Designing a helical minibinder against YoeB

A tyrosine, one residue from the end of the chain, sits in a loop of the target, the bacterial endoribonuclease YoeB. The site considered here included that loop and neighboring strands bearing both greasy and charged side chains. All structures and binding effects below were computed, and none was measured.

Target sequence: MASFLSKQAKKDAKKIASSGLKSQAQTLLEILQTNPYQPPYEKLVGNLAGYYSRRINIQHRLVYEIHEQERIVRVLRMWTHYE

Starting binder, 94 residues: NKDITFAELKKMASEFARLTEKVKETFDAGKKLSKEEIREFERGIRVFARKAREFKRGARRRGLKYSKQMRRDLRQMQLLLYVAEDLLERVLEQ

The predicted pose of the binder on its target:
């Protein structure tokens, strides 16, 4: 599968890389290219049906969608999650 | 000028989700949105994001503790904003 980052996700990735997490983000993107259904992930529901969320690390997550026919994973955003 | 309630925010979220779905359906069909439709969607994103921030800020001032369900709903609202923002980016690139 090919991966695309939205313009916002590219900016997000630069922020994550500058905070010392570049290799963790790259590893997750490689997982999405190899098998975007590889656990662990959250399949979103309701008005977000068709979107998925995964952890990059304990504090960072990303949201993406899978275009099966085009064999593309589109990453929409990466962000810091505070509980 | 007063703090928005969670019930009001949820109603806005439902309306915004419907608007987002309509835009996505038009985009996925390969149809272009009009300038008015784009402006309406961009304003919808801006207004909903602002109201969600106002709710959170007001809740913090009052010391409001979020229930488990409210936390899930707020997370879903944030994800809806991310989806809508990405869709707007794709629409503007056509």
């Amino acid at each position: 599968m090919a991966s695309f980052l939205s313009k916002q996700a590219k900016k997000d990735a630069k922020k994550i890389a500058s905070s010392g997490l570049k290799s963790q983000a790259q590893t997750l993107l490689e997982i999405l290219q190899t098998n975007p259904y590889q656990p662990p992930y959250e399949k979103l529901v309701g008005n977000l049906a068709g979107y998925y969320s995964r952890r990059i690390n304990i504090q960072h997550r990303l949201v993406y969608e899978i275009h099966e026919q085009e064999r593309i994973v589109r990453v929409l955003r990466m962000w810091t999650h505070y509980e | 000028n007063k703090d928005i309630t969670f019930a009001e925010l949820k109603k806005m979220a439902s309306e915004f989700a419907r608007l987002t779905e309509k835009v996505k359906e038009t985009f996925d069909a390969g149809k272009k949105l009009s300038k008015e439709e784009i402006r309406e969607f961009e304003r919808g994103i801006r207004v909903f994001a602002r109201k969600a921030r106002e709710f959170k800020r007001g809740a913090r001032r009052r010391g409001l503790k979020y229930s488990k369900q409210m936390r899930r709903d707020l997370r879903q609202m944030q994800l809806l904003l991310y989806v809508a923002e990405d869709l707007l980016e794709r629409v503007l690139e056509q």

The starting binder engaged the target mainly through helix 3. Each variant was made from the best design so far and compared with it, and all mutations were in the binder.

1. Tyr82Asp replaced a helix 3 ring that rested against target Val63, Arg77 and Trp79. The variant was predicted to bind more strongly and became the best design so far. Asp82 formed a salt bridge with target Arg77, which may have outweighed both the lost ring contacts and the loss of binder Glu89's bonds to target Lys7 and Arg74.

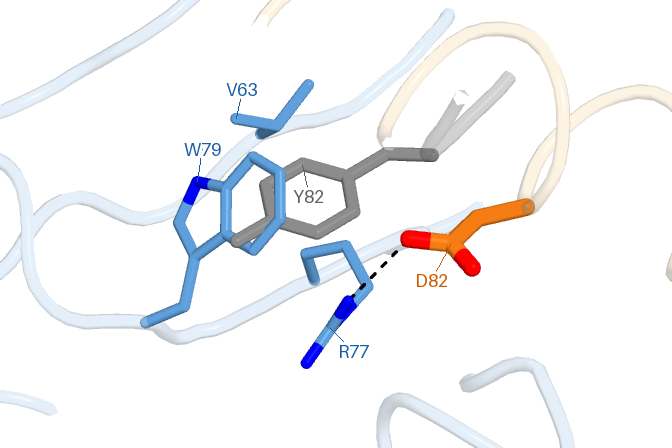
Tyr82Asp beside target Val63, Arg77 and Trp79, with the old side chain in gray, the new one in orange and target residues in blue. Dashes in these pictures mark polar contacts in a single prediction; the discussion ignores those that don't recur across predictions.

2. Arg18Lys changed a helix 1 residue with no lasting target contact. The prediction placed it level with the best design so far, and it was not kept. Lysine also stayed clear of the target and preserved the charge, so the interface presumably felt little difference.

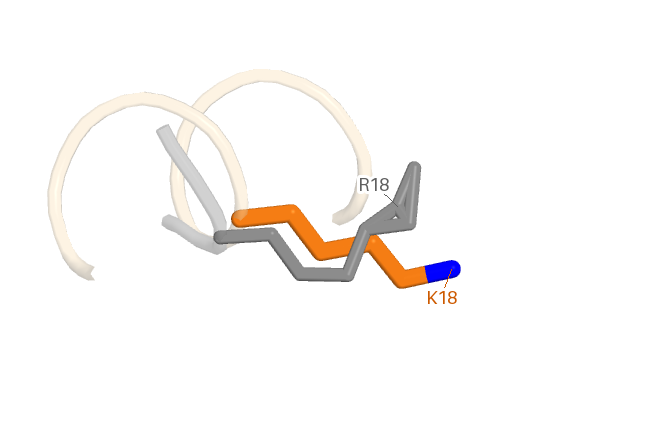
Arg18Lys, with no target residue near enough to draw.

3. Asp86Leu replaced a helix 3 carboxylate that paired with target Arg74, touched Ser6 and Leu76, and lay near the like-charged Glu65. It made predicted binding much weaker and was discarded. No reliable bound arrangement emerged, so new contacts could not be read, but losing the partner for Arg74 was a plausible cause.

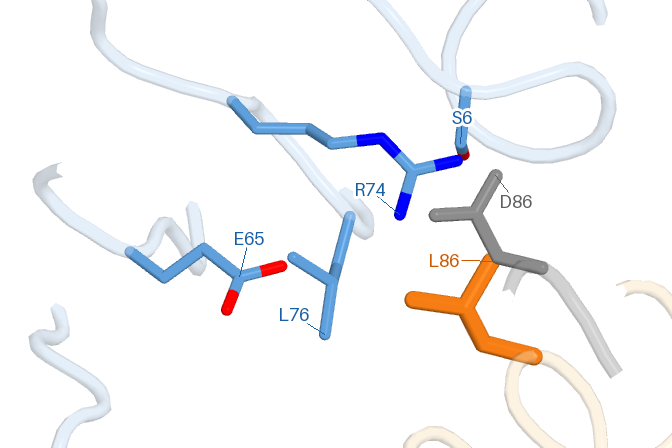
Asp86Leu with target Ser6, Glu65, Arg74 and Leu76.

4. Ser14Val altered a helix 1 residue that only grazed target Asn47. Versus the best design so far, this variant was predicted to be the stronger binder, and it was carried forward. Val14 made no persistent target contact, but the binder shifted, bringing its Thr20 against target Leu48 and its Glu21 against Asn47 and Leu48, while some older contacts lapsed. The benefit therefore seemed indirect.

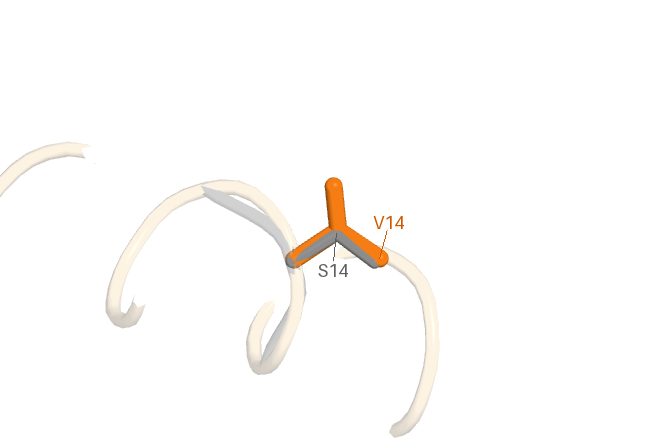
Ser14Val, with the old binder overlaid on the new pose and no target residue near enough to draw.

5. Gln78Glu, Leu79Phe and Asp82Phe came together in helix 3. Gln78 had touched target Tyr82; Leu79 had touched Leu44, Tyr52 and Val63; and Asp82 had touched Val63 and Arg77. The variant was expected to bind less strongly and was dropped. Glu78 hydrogen-bonded to target Trp79, Phe79 additionally reached Tyr51 and Ser53, and Phe82 lay against Arg77 and Trp79. Removing the negative charge beside Arg77 may have hurt, although no single mutation could be blamed.

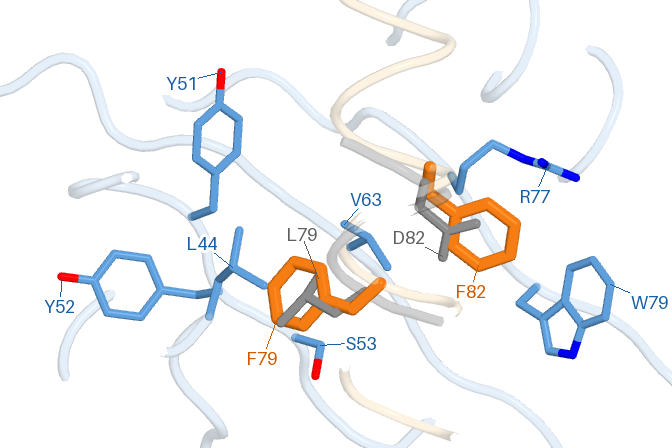
Leu79Phe and Asp82Phe with target residues including Leu44, Tyr52, Val63, Arg77 and Trp79.

6. Ala52Leu in helix 2 accompanied Gln78Glu and Leu79Met. Ala52 had no regular target contact, Gln78 touched target Tyr82, and Leu79 sat against Leu44, Tyr52 and Val63. The prediction placed this variant above the best design so far, and all three mutations were retained. Leu52, Glu78 and binder Arg53 gathered around target Tyr82, while Met79 stretched across Glu42, Lys43, Leu44, Tyr52 and Ser53. Enclosing the tyrosine and fitting a flexible side chain to the strand surface may both have helped, but their effects were not separated.

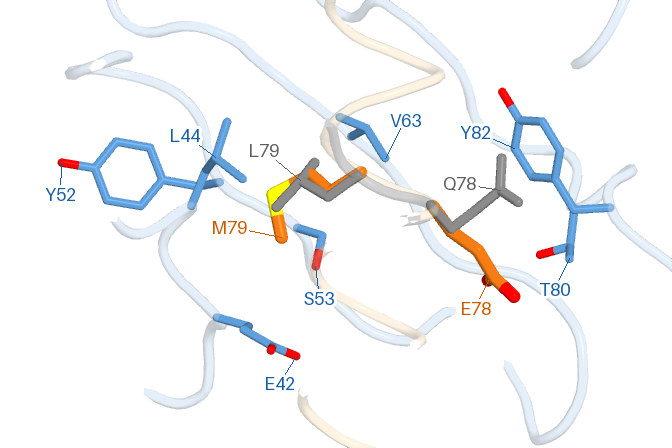
Leu79Met and Gln78Glu with target residues including Glu42, Leu44, Tyr52, Ser53 and Tyr82.

7. Glu85Pro removed a helix 3 side chain that formed a salt bridge with target Arg77 and hydrogen bonds with His81 and Tyr82. It made modelled binding weaker and was not kept. Pro85 held no target contact, and binder Leu52 and Arg53 lost contacts with the target's terminal loop. Proline lacks the backbone NH that a helix uses for hydrogen bonding, so it may have distorted helix 3.

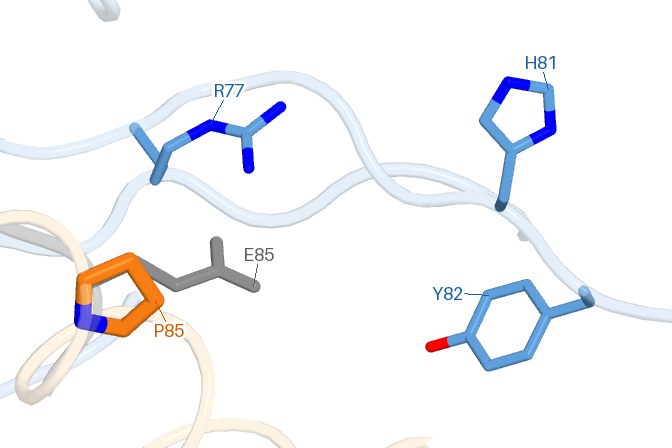
Glu85Pro with target Arg77, His81 and Tyr82.

8. Asp86Met changed the aspartate that paired with target Arg74 and touched Leu76. Versus the best design so far, this was predicted to be a far weaker binder, and it was set aside. Met86 contacted target Tyr51 and Leu76, but the Arg74 pairing vanished, as did binder Lys24's salt bridge with target Glu65. As with leucine, a greasy side chain seemed a poor substitute for charge here.

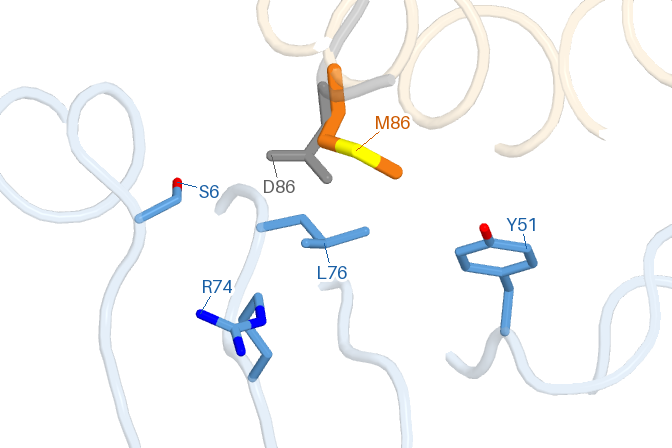
Asp86Met with target Ser6, Tyr51, Arg74 and Leu76.

9. Glu21Asn shortened and neutralized a helix 1 residue that hydrogen-bonded to target Asn47 and leaned on Asn47 and Leu48. The variant was predicted to bind less strongly and was dropped. Asn21 still touched both residues but lost the hydrogen bond, suggesting that glutamate's reach or charge mattered.

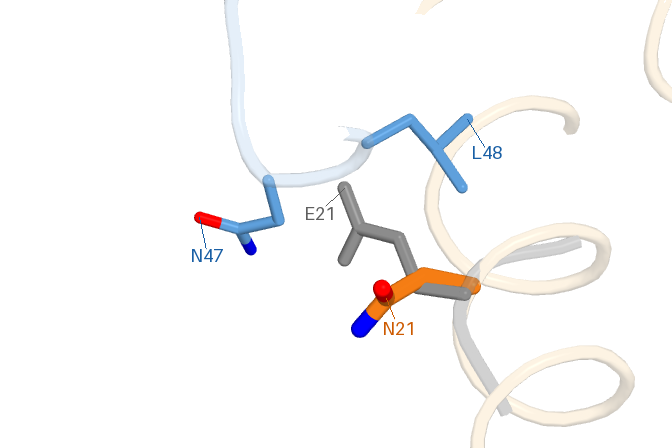
Glu21Asn with target Asn47 and Leu48.

10. Arg53Glu in helix 2 was combined with Glu78Asp and Leu80Pro in helix 3. Arg53 had hydrogen-bonded to the backbone of target His81 and, like Glu78, touched Tyr82, while Leu80 only brushed Leu44 and Leu48. The prediction placed the variant far below the best design so far, which stood. Glu53 and Asp78 lost hold of the target, Pro80 touched Leu48, and the binder moved, separating its Thr20 and Glu21 from target Leu48. Charge reversal, shorter reach or a helical proline could each have contributed.

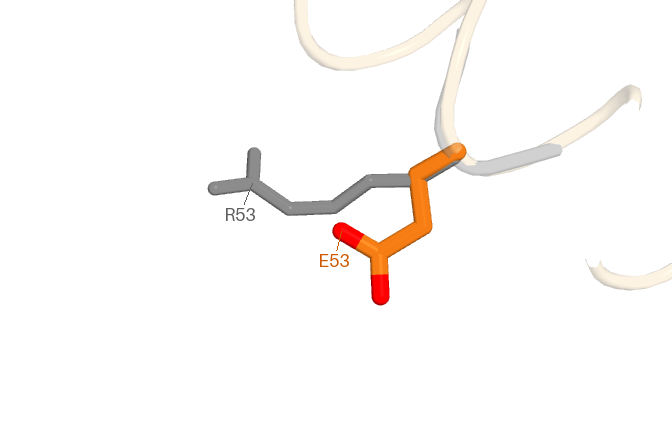
Arg53Glu, with the old binder overlaid on the new pose and no target residue near enough to draw.

11. Glu85Phe replaced the glutamate bonded to target Arg77, His81 and Tyr82. It left predicted binding about the same and was not adopted. Phe85 gave up those bonds and touched target Gln8 instead. The glutamate thus appeared replaceable, and the setback with proline more likely reflected backbone distortion or the lack of a compensating contact.

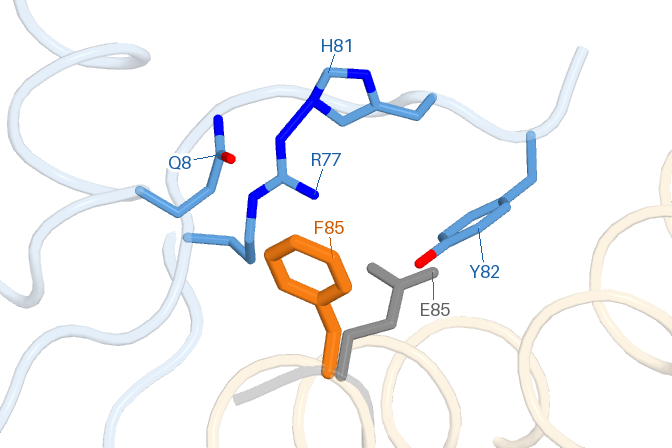
Glu85Phe with target Gln8, Arg77, His81 and Tyr82.

12. Glu21Lys reversed the charge of the residue lying against target Asn47 and Leu48. Versus the best design so far, this was expected to be a much weaker binder, and it was discarded. Lys21 lost contact with the target, the binder shifted, and its Thr20 and Lys24 left target Leu48. Lysine cannot accept a hydrogen bond through its charged side chain, and it seemed to unsettle helix 1 more than asparagine had.

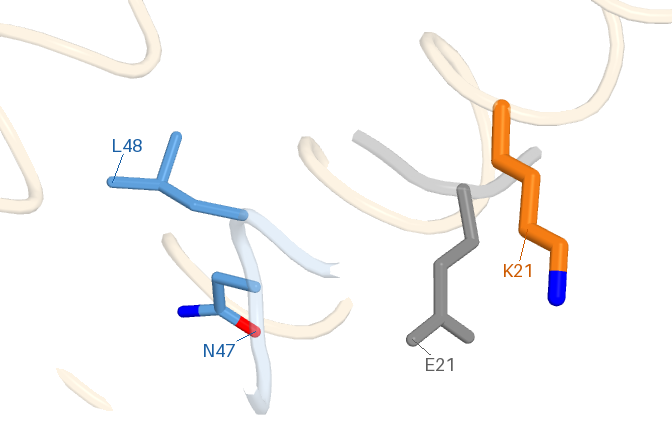
Glu21Lys with target Asn47 and Leu48.

13. Lys24Met changed a helix 1 residue that lay along target Leu48 and Tyr51 and formed a salt bridge with Glu65. The variant was predicted to bind far less strongly and was not kept. Met24 preserved the contacts with Leu48 and Tyr51 but could not pair with Glu65. Because the two side chains are similar in shape, the missing charge was the likely cause.

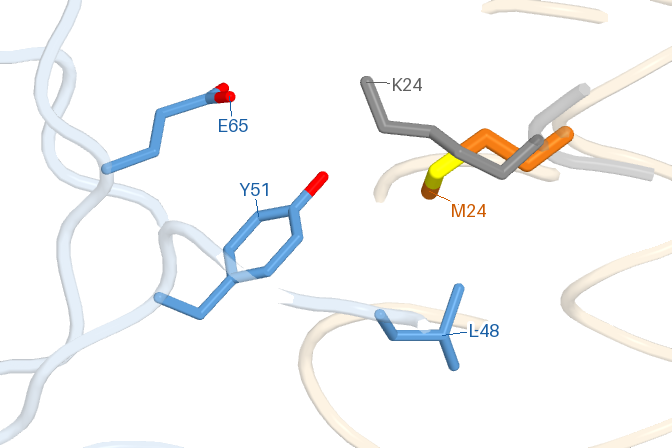
Lys24Met with target Leu48, Tyr51 and Glu65.

14. Glu93Pro removed a salt bridge between the end of helix 3 and target Lys7. The prediction placed it level with the best design so far, which remained unchanged. Pro93 did not engage the target. A peripheral salt bridge may have been worth little, and a proline this near the chain's end had little helix to disrupt.

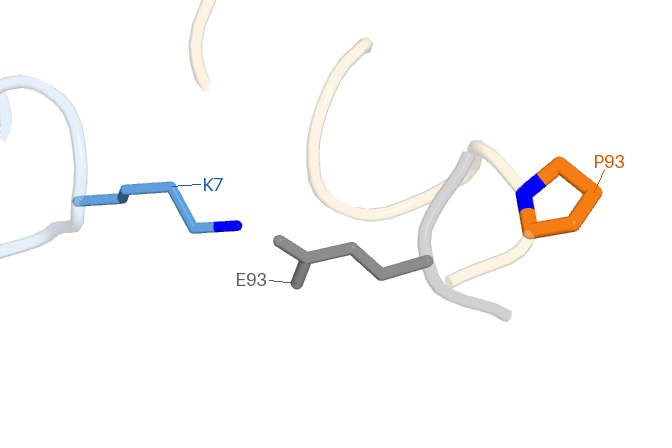
Glu93Pro with target Lys7.

15. Lys24His, Met79Ala and Glu93Asp were made together. Lys24 had contacted target Leu48, Tyr51 and Glu65; Met79 had spanned Glu42, Lys43, Leu44, Tyr52 and Ser53; and Glu93 had paired with Lys7. The combination made computed binding much weaker and was dropped. His24 hydrogen-bonded to target Tyr51 but missed Glu65, Ala79 reached only Leu44, and Asp93 lost Lys7. Given variants 13 and 14, positions 24 and 79 were the likelier sources of harm, though none of these mutations was tested alone.

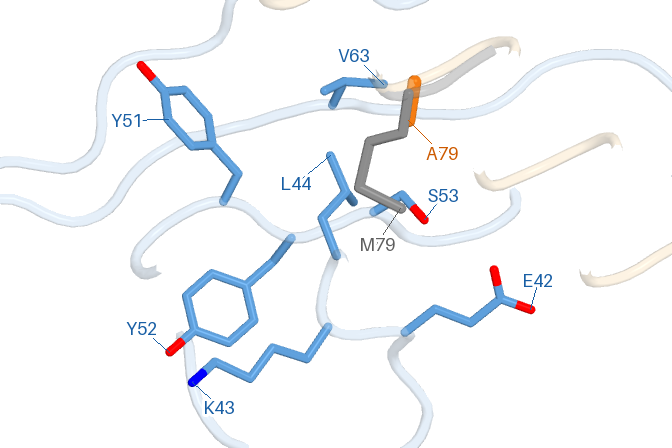
Met79Ala with target residues including Glu42, Lys43, Leu44, Tyr52 and Ser53.

16. Leu81Trp enlarged a helix 3 residue that touched target Tyr82. Versus the best design so far, this was predicted to be about as good a binder, and it was not adopted. Trp81 rested on target His81, and binder Asp82 gained bonds to target Arg77 and His81, while binder Leu52 and Arg53 released the target's terminal loop. The gains and losses apparently cancelled.

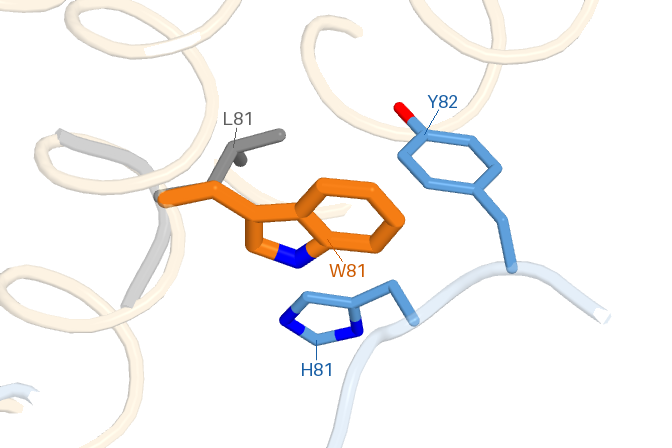
Leu81Trp with target His81 and Tyr82.

17. Glu21Leu, Glu85Pro and Asp86Glu were combined. Glu21 had contacted target Asn47 and Leu48; Glu85 had bonded to Arg77, His81 and Tyr82; and Asp86 had met Arg74 and Leu76. The variant was expected to bind far less strongly and was discarded. Leu21 lost the hydrogen bond to target Asn47 and Pro85 lost its target contacts, whereas Glu86 kept the Arg74 salt bridge. The first two changes echoed earlier setbacks, so the result did not establish whether glutamate could serve at position 86.

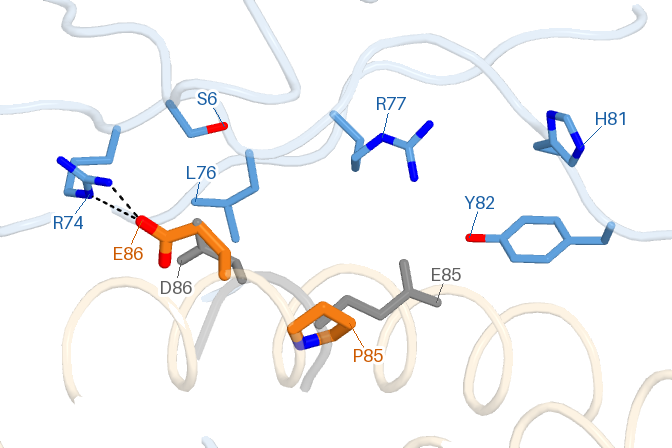
Asp86Glu and Glu85Pro with target residues including Arg74, Leu76, Arg77, His81 and Tyr82.

The best design overall was variant 6, carrying Ser14Val, Ala52Leu, Gln78Glu, Leu79Met and Tyr82Asp. It was predicted to bind far more strongly than the starting design, with a confidently modelled interface.

Final binder: NKDITFAELKKMAVEFARLTEKVKETFDAGKKLSKEEIREFERGIRVFARKLREFKRGARRRGLKYSKQMRRDLRQMEMLLDVAEDLLERVLEQ

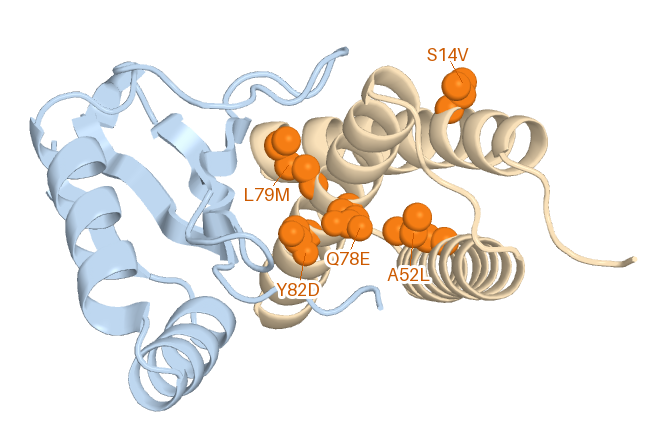
The final complex, with the target in pale blue, the binder in pale orange and side chains that differ from the start as orange spheres.

Against this target, the predictions favored well-placed charges around a greasy center. The clearest preferences were for aspartate at binder position 86 facing target Arg74, lysine at 24 facing Glu65, and glutamate at 21 reaching Asn47. They also favored aspartate over tyrosine at binder position 82, beside target Arg77, and valine over serine at 14, apparently through how the binder sat. Methionine at 79, covering target Leu44 and Tyr52, and binder Leu52, Arg53 and Glu78 around target Tyr82 were supported only as a group.

Binder positions 18, 81, 85 and 93 each tolerated a substitution. The predictions argued against greasy replacements at 24 or 86, asparagine or lysine at 21, and proline within the body of helix 3.